Designing a minibinder against the KfrA N-terminal DNA-binding domain

The site on this KfrA N-terminal DNA-binding domain-containing protein from Betaproteobacteria posed a mixed chemical problem. A binder had to cover a nonpolar helical surface bordered by arginines while also satisfying the backbone of an exposed strand. All structures and changes in binding described here were computed, not measured.

Target sequence: MLARLLRRLLGRQRPLPPASPEERARRLIAAIDAGGIPLNPIALNRLARELGLEVSRQARPEETVARIRALVARL

Starting binder, 72 residues: SDDEVAALMDTMAEVFFPDAVPLGPAQRIGEDTWEHRIRLADGRIIRMVAVRIEEDGKPRYAFNTYDDDDDQ

The two are predicted to dock like this:
């Protein structure tokens, strides 16, 4: 019973905050430079929109990566 | 190596699904294929798949994600 209450409080109240969109963008570019090729345009576009970029649903992944890379270079 | 691919998969999961929790370590499911399953905050499961592609002596890893659609 006590363990359930603690789990409920910890899970609801104080998770470690996720990395900022800018920090996640830096990590993405590093992963791409290490050989990763992100092919899911939905996930890329979601990150791009969190960064304040306007992206078409029809943008190709490489176009969105290029825009994110240019943004990261200015950070 | 398998450790390098697993690190890439962990990074991609955190980049694209920051609120998700991995269901376990990345697993090799084929000669050039790895799978990493993660649970989203709403309970859905995402399968992240990496496929190794070697071009001109430089290994690359194509990353796709698939929703775990349990509609049968």
């Amino acid at each position: 019973m006590l363990a359930r209450l603690l789990r409920r409080l910890l899970g609801r109240q104080r998770p470690l905050p996720p990395a900022s969109p800018e920090e996640r963008a830096r990590r993405l570019i590093a992963a791409i430079d290490a050989g990763g090729i992100p092919l899911n345009p939905i996930a890329l576009n979601r990150l791009a929109r969190e960064l304040g970029l306007e992206v078409s649903r029809q943008a190709r992944p490489e176009e969105t990566v290029a825009r994110i890379r240019a943004l990261v270079a200015r950070l | 190596s398998d450790d390098e691919v697993a690190a890439l998969m962990d990074t991609m999961a955190e980049v694209f699904f920051p609120d998700a929790v991995p269901l376990g370590p990345a697993q090799r499911i084929g000669e050039d294929t790895w799978e990493h399953r993660i649970r989203l905050a709403d309970g859905r499961i995402i399968r992240m798949v990496a496929v190794r592609i070697e071009e001109d002596g430089k290994p690359r890893y194509a990353f796709n994600t698939y929703d775990d659609d349990d509609d049968q």

The binder laid its first helix across the target's Arg24, Arg27, Leu28 and Ala31, and paired its fourth strand with the target's Gly35 to Leu39. Below, swapped residues are always the binder's, and the residues they touch are the target's.

The first variant was Leu8Ala/Glu14Asp/Pro59Glu. Helix residue Leu8 had rested on Ala31, Glu14 had formed a salt bridge with Arg27, and strand residue Pro59 had grazed Gly35. The variant was predicted to bind far worse. Ala8 had no steady contact and Asp14 only brushed Arg24, so shortening both probably loosened the helix.

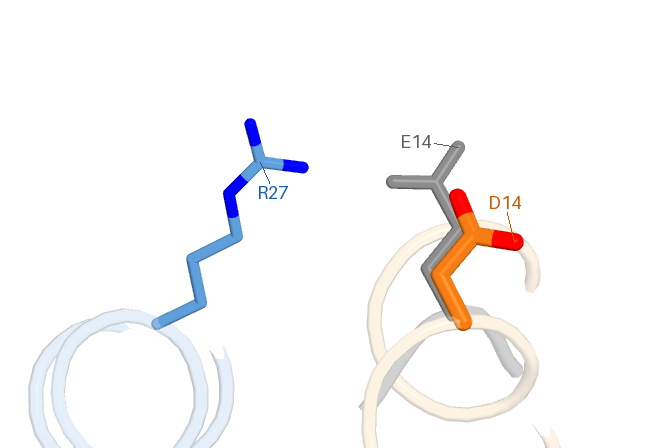
Glu14Asp beside target Arg27, with the old side chain gray, the new one orange and target residues blue. The close-ups each come from a single predicted structure, whose polar contacts are dashed; the text follows the consensus of the predictions, so the two can differ.

Met12Phe/Asn64Asp/Thr65Ser was examined next. Helix residue Met12 had covered Leu28, Ala31 and Gly36, while on the strand Asn64 met Leu39 and Thr65 hydrogen-bonded to Asn40. Predicted binding was essentially unaffected, and the starting design stayed. Phe12 also reached Pro38 and Ser65 kept the hydrogen bond, but Asp64 drew back from Leu39, perhaps cancelling any gain.

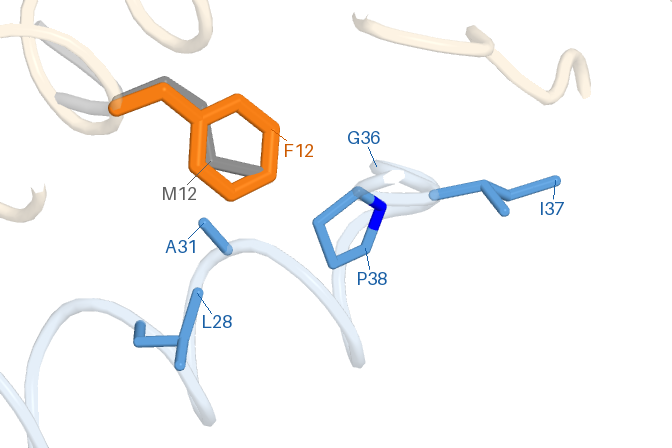
Met12Phe with target Leu28, Ala31, Gly36 and Pro38.

Leu8Met/Val15Gly/Asp19Arg altered the Ala31 contact, a loop aspartate near the target's Pro18, and helix residue Val15, which lay against Arg27 and Leu28 with its backbone hydrogen-bonded to Arg24. The modelled interaction was undermined. Met8 and Arg19 gained contacts, but Gly15 only skimmed the surface and Glu14's salt bridge disappeared. Glycine probably left a cavity and a floppier helix.

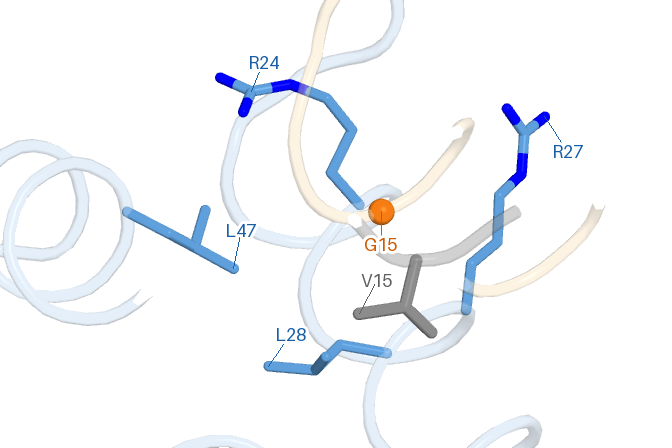
Val15Gly with target Arg24, Arg27, Leu28 and Leu47.

Val15Ala/Ala62Pro/Asn64Met changed the same valine and two strand residues touching Leu39. Predicted binding went down. Ala15 kept the hydrogen bond and Leu28 but lost Arg27, while Pro62 added Ile37 and Met64 stayed on Leu39. The smaller side chain at 15, or proline straining the strand, may have been responsible.

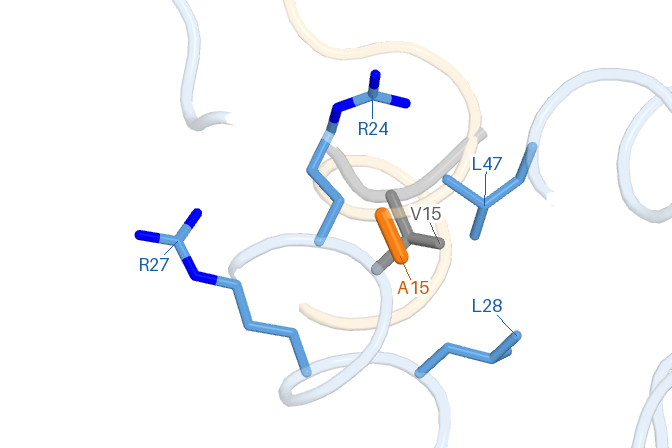
Val15Ala with target Arg24, Arg27, Leu28 and Leu47.

Glu14Met/Val15Asp/Tyr61Met replaced the salt-bridging glutamate, the valine and Tyr61, whose backbone paired with Gly35 and Ile37. It sharply weakened computed binding. No reliable placement emerged, and pressing a carboxylate against Leu28 was one plausible cause.

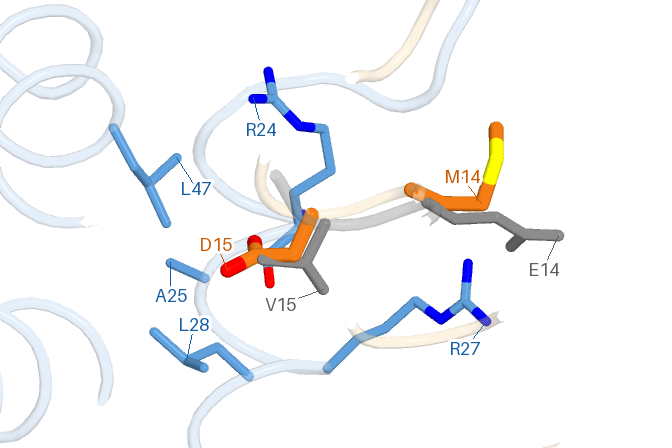
Val15Asp and Glu14Met, overlaid on the earlier pose, with target Arg24, Arg27 and Leu28.

Met12Phe/Val15Trp/Pro18Gln changed two helix residues over Leu28 and a loop proline against Arg24. Relative to the best design so far, it greatly weakened the predicted association, leaving the binding mode uncertain. Phe12 had been tolerated before, so suspicion fell on the bulky tryptophan or the lost proline.

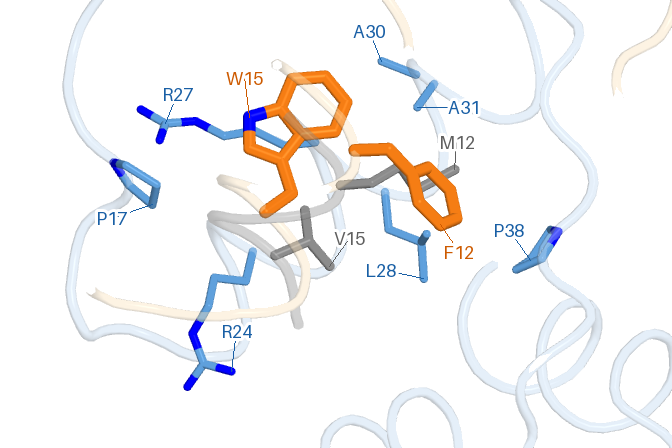
Val15Trp and Met12Phe with target Arg24, Arg27, Leu28 and Ala31.

In Met12Phe/Phe16Leu/Phe63Ile, position 12 changed alongside two phenylalanines. Helix residue Phe16 had touched Leu28, Pro38, Ala43 and Leu44, and Phe63 had covered Gly36 while pairing its backbone with Ile37 and Leu39. The variant was predicted to bind better and became the best design so far. Phe12 reached Pro38, Leu16 kept Ala43 and Leu44, and Ile63 preserved the pairing. The binder's Thr11 also gained Ala31, and its Phe17 gained Ala43. Smaller neighbors may have let the new ring settle, although no swap was tested alone.

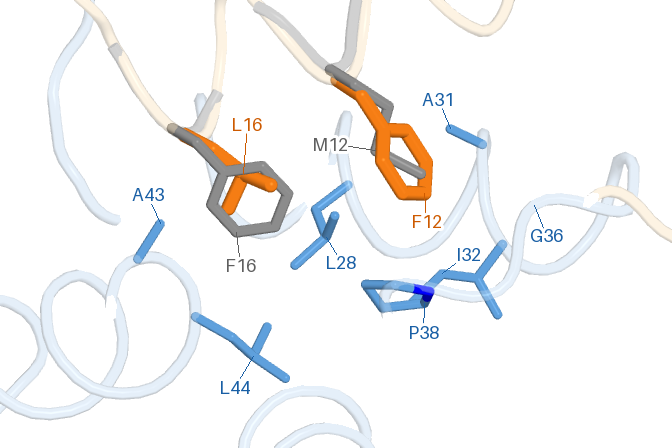
Met12Phe and Phe16Leu with target Leu28, Ala31, Pro38, Ala43 and Leu44.

Glu14Trp/Leu16Met/Pro18Gln, built on that design, altered the contacts with Arg27, Ala43, Leu44 and Arg24. Predicted binding was greatly diminished. Trp14 spread over Ala19, Arg24 and Arg27 without a salt bridge, Met16 lost Leu44, and Gln18 made only glancing contacts. The added surface apparently could not replace a close fit.

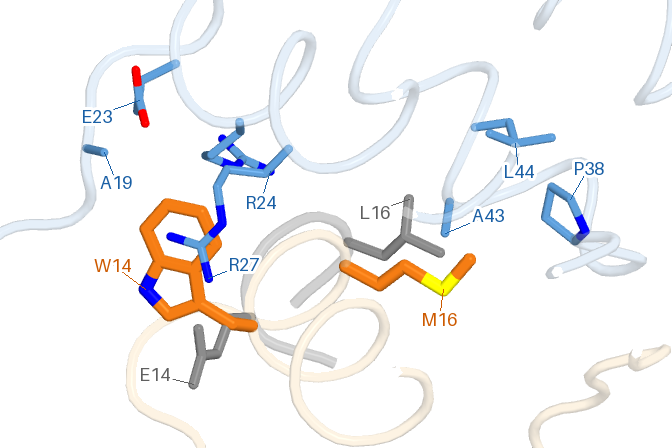
Leu16Met and Glu14Trp with target Arg24, Arg27, Ala43 and Leu44.

Asp19Asn/Tyr61Asn/Ile63Phe changed the loop residue near the target's Pro18 and both backbone-paired strand residues. The modelled interaction was badly undermined. The pairing survived and Phe63 regained Gly36, so the contacts did not explain the loss. Asparagine, a poor strand former, may have destabilized the binder's sheet.

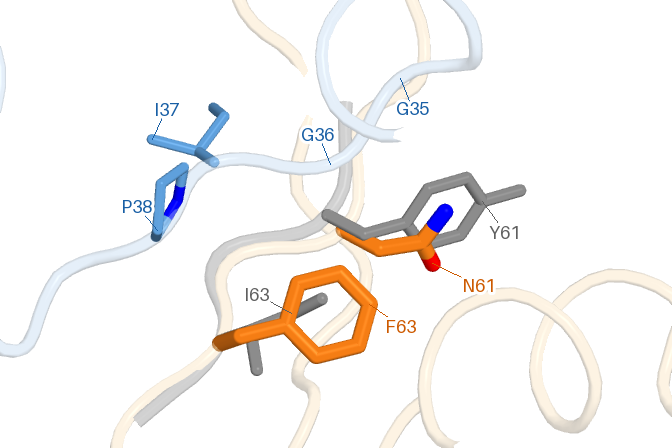
Ile63Phe and Tyr61Asn with target Gly35, Gly36, Ile37 and Pro38.

Glu14Asn/Ile53Thr/Arg60Lys replaced the salt-bridging glutamate, a third-strand residue grazing Ile37, and Arg60, which lay against Ile37. Predicted binding stayed put, and the swaps were not kept. Asn14 merely brushed Arg24 and Thr53 lost contact, while Lys60 added Gly35. The salt bridge thus seemed dispensable, at least in this combination.

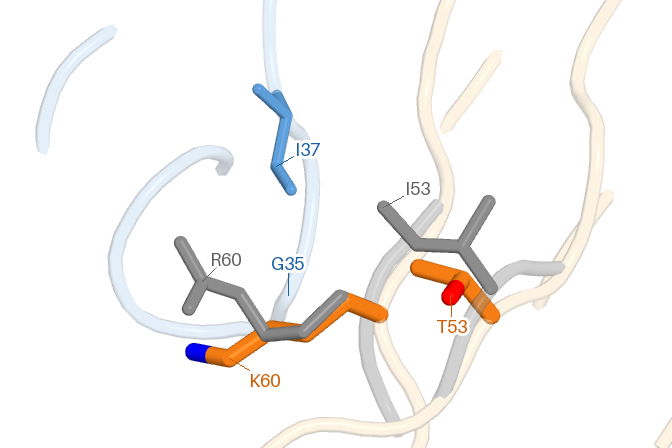
Arg60Lys and Ile53Thr with target Gly35 and Ile37.

Leu8Tyr/Thr11Trp/Ile63Val changed the helix residues covering Arg27, Ala31 and Gly36, plus the paired isoleucine. It severely weakened predicted binding, and no dependable complex formed. Two large rings probably crowded the helix where it ran close to Ala31.

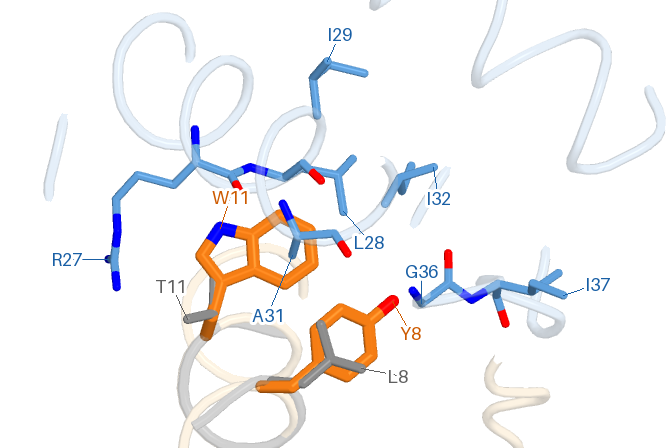
Leu8Tyr and Thr11Trp, overlaid on the earlier pose, with target Arg27, Ala31 and Gly36.

Phe17Asp/Ile63Tyr/Asn64Trp altered the loop contact with Ala43 and two strand residues along Ile37 and Leu39. Against the best design so far, the computed association was much weaker, with no trustworthy arrangement. Charge beside Ala43 or extra bulk on the strand could each have contributed.

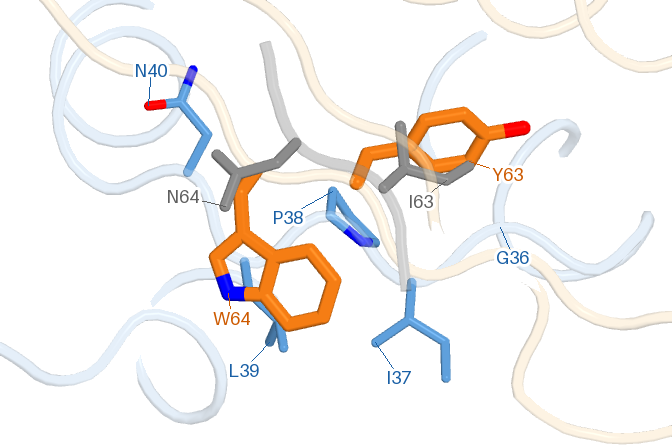
Ile63Tyr and Asn64Trp with target Ile37, Pro38, Leu39 and Asn40.

Leu8Ala/Thr11Asp/Arg60Gln changed both helix residues flanking Ala31 and the arginine on Ile37. The variant was predicted to bind far worse and could not be placed reliably. As in the first variant, alanine at 8 probably left nonpolar surface uncovered, here with a new charge nearby.

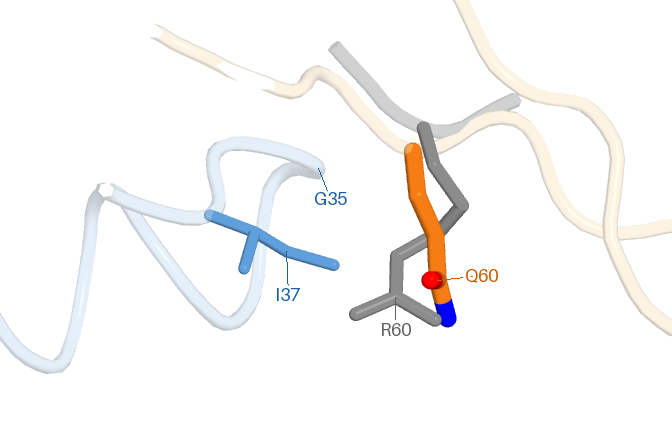
Arg60Gln with target Gly35 and Ile37.

Phe12Ala/Val15Ala/Ile53Ser shrank two helix residues over Leu28 and the isoleucine near Ile37. Modelled binding was drastically diminished, and the docking was uncertain. The two alanines likely hollowed out the nonpolar center of the interface.

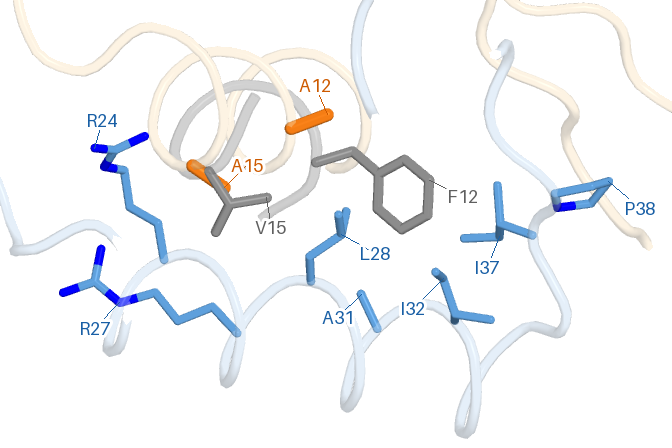
Val15Ala and Phe12Ala with target Arg24, Leu28, Ala31 and Pro38.

Glu54Leu/Arg60Lys/Thr65Asp changed a third-strand residue with no steady target contact, the arginine on Ile37 and the threonine bonded to Asn40. The predicted interaction was reinforced, making this the best design so far. Lys60 again added Gly35, and Asp65 kept the hydrogen bond while nestling against Asn40. Leu54 stayed clear of the target. A snugger fit at both ends of the strand was plausible, but no single swap could be credited.

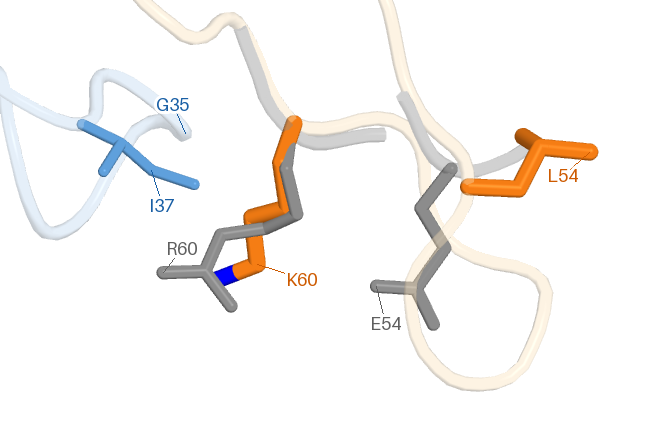
Arg60Lys and Glu54Leu with target Gly35 and Ile37.

Phe12Lys/Val15Pro/Tyr61Ala, made on this new design, replaced the ring spanning Leu28 to Pro38, the valine by Arg24 and the paired tyrosine. Predicted binding fell steeply, without a credible pose. A buried charge and a helix-breaking proline were both likely liabilities.

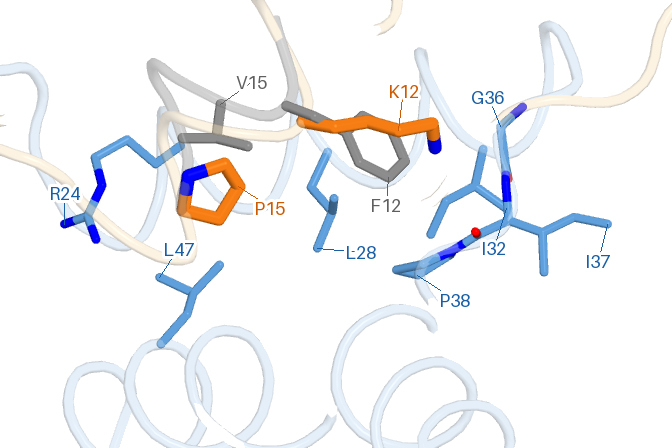
Phe12Lys and Val15Pro, overlaid on the earlier pose, with target Arg24, Leu28 and Pro38.

Phe12Ala/Leu16Phe/Tyr61Arg changed that ring and tyrosine again, along with the leucine on Ala43 and Leu44. It greatly weakened expected binding and left the placement unresolved. Restoring phenylalanine at 16 apparently could not offset the changes at 12 and 61.

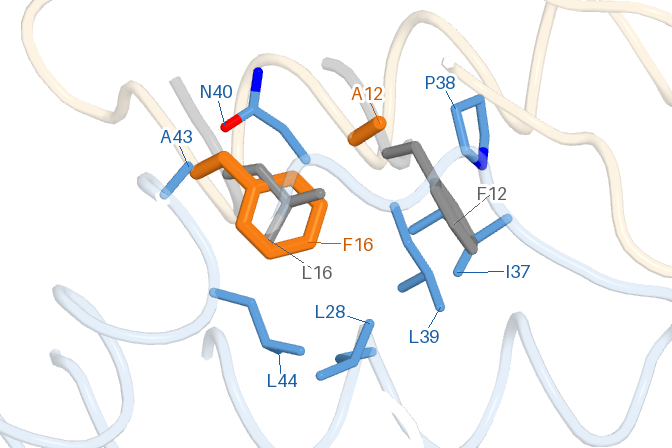
Leu16Phe and Phe12Ala with target Leu28, Pro38, Ala43 and Leu44.

Phe12Trp/Lys60Glu/Asp65Ser altered the central ring and the strand contacts with Gly35, Ile37 and Asn40. Relative to the best design so far, it sharply weakened the predicted association, and no convincing complex emerged. Ser65 had been tolerated earlier, so an oversized ring or the charge reversal at 60 seemed likelier causes.

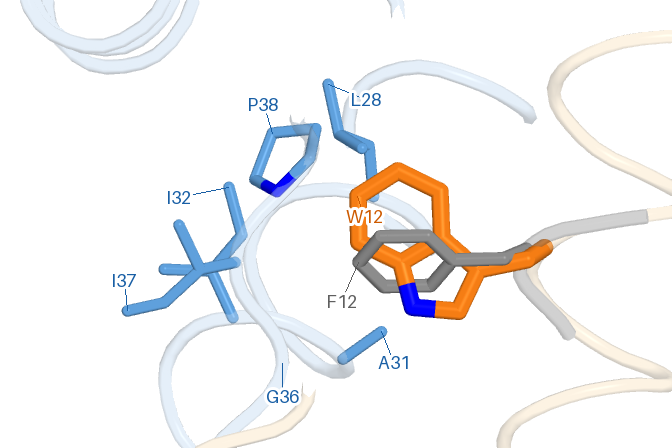
Phe12Trp with target Leu28, Ala31, Gly36 and Pro38.

The best design overall carried Met12Phe/Phe16Leu/Glu54Leu/Arg60Lys/Phe63Ile/Thr65Asp. It was predicted to bind better than the start, with a confidently modelled interface.

Final binder: SDDEVAALMDTFAEVLFPDAVPLGPAQRIGEDTWEHRIRLADGRIIRMVAVRILEDGKPKYAINDYDDDDDQ

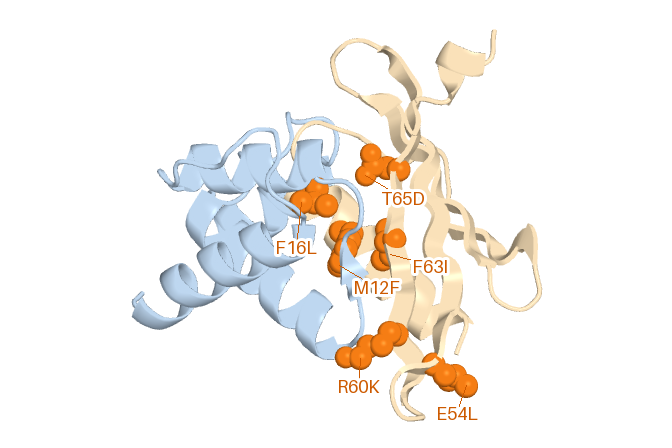
The final complex, with the target pale blue, the binder pale orange and side chains differing from the start as orange spheres.

The predictions favored a closely fitted nonpolar helix face: Phe12 over the target's Leu28, Ala31 and Gly36 to Pro38, Leu8 and Thr11 around Ala31, Val15 against Arg24, Arg27 and Leu28, and Leu16 on Ala43 and Leu44. In the binder's loop, they favored keeping Phe17 and Pro18. The salt bridge from Glu14 to Arg27 appeared optional.

Along the binder's strand, they favored Tyr61 and Ile63 pairing with the target backbone, lysine at 60 beside Gly35 and Ile37, and a small hydrogen-bonding residue such as aspartate at 65 for Asn40. They disfavored shrinking positions 8, 12 or 15, putting tryptophan or charge at 11, 12 or 15, and replacing Tyr61. Because every variant combined swaps, these preferences remained inferences about individual positions.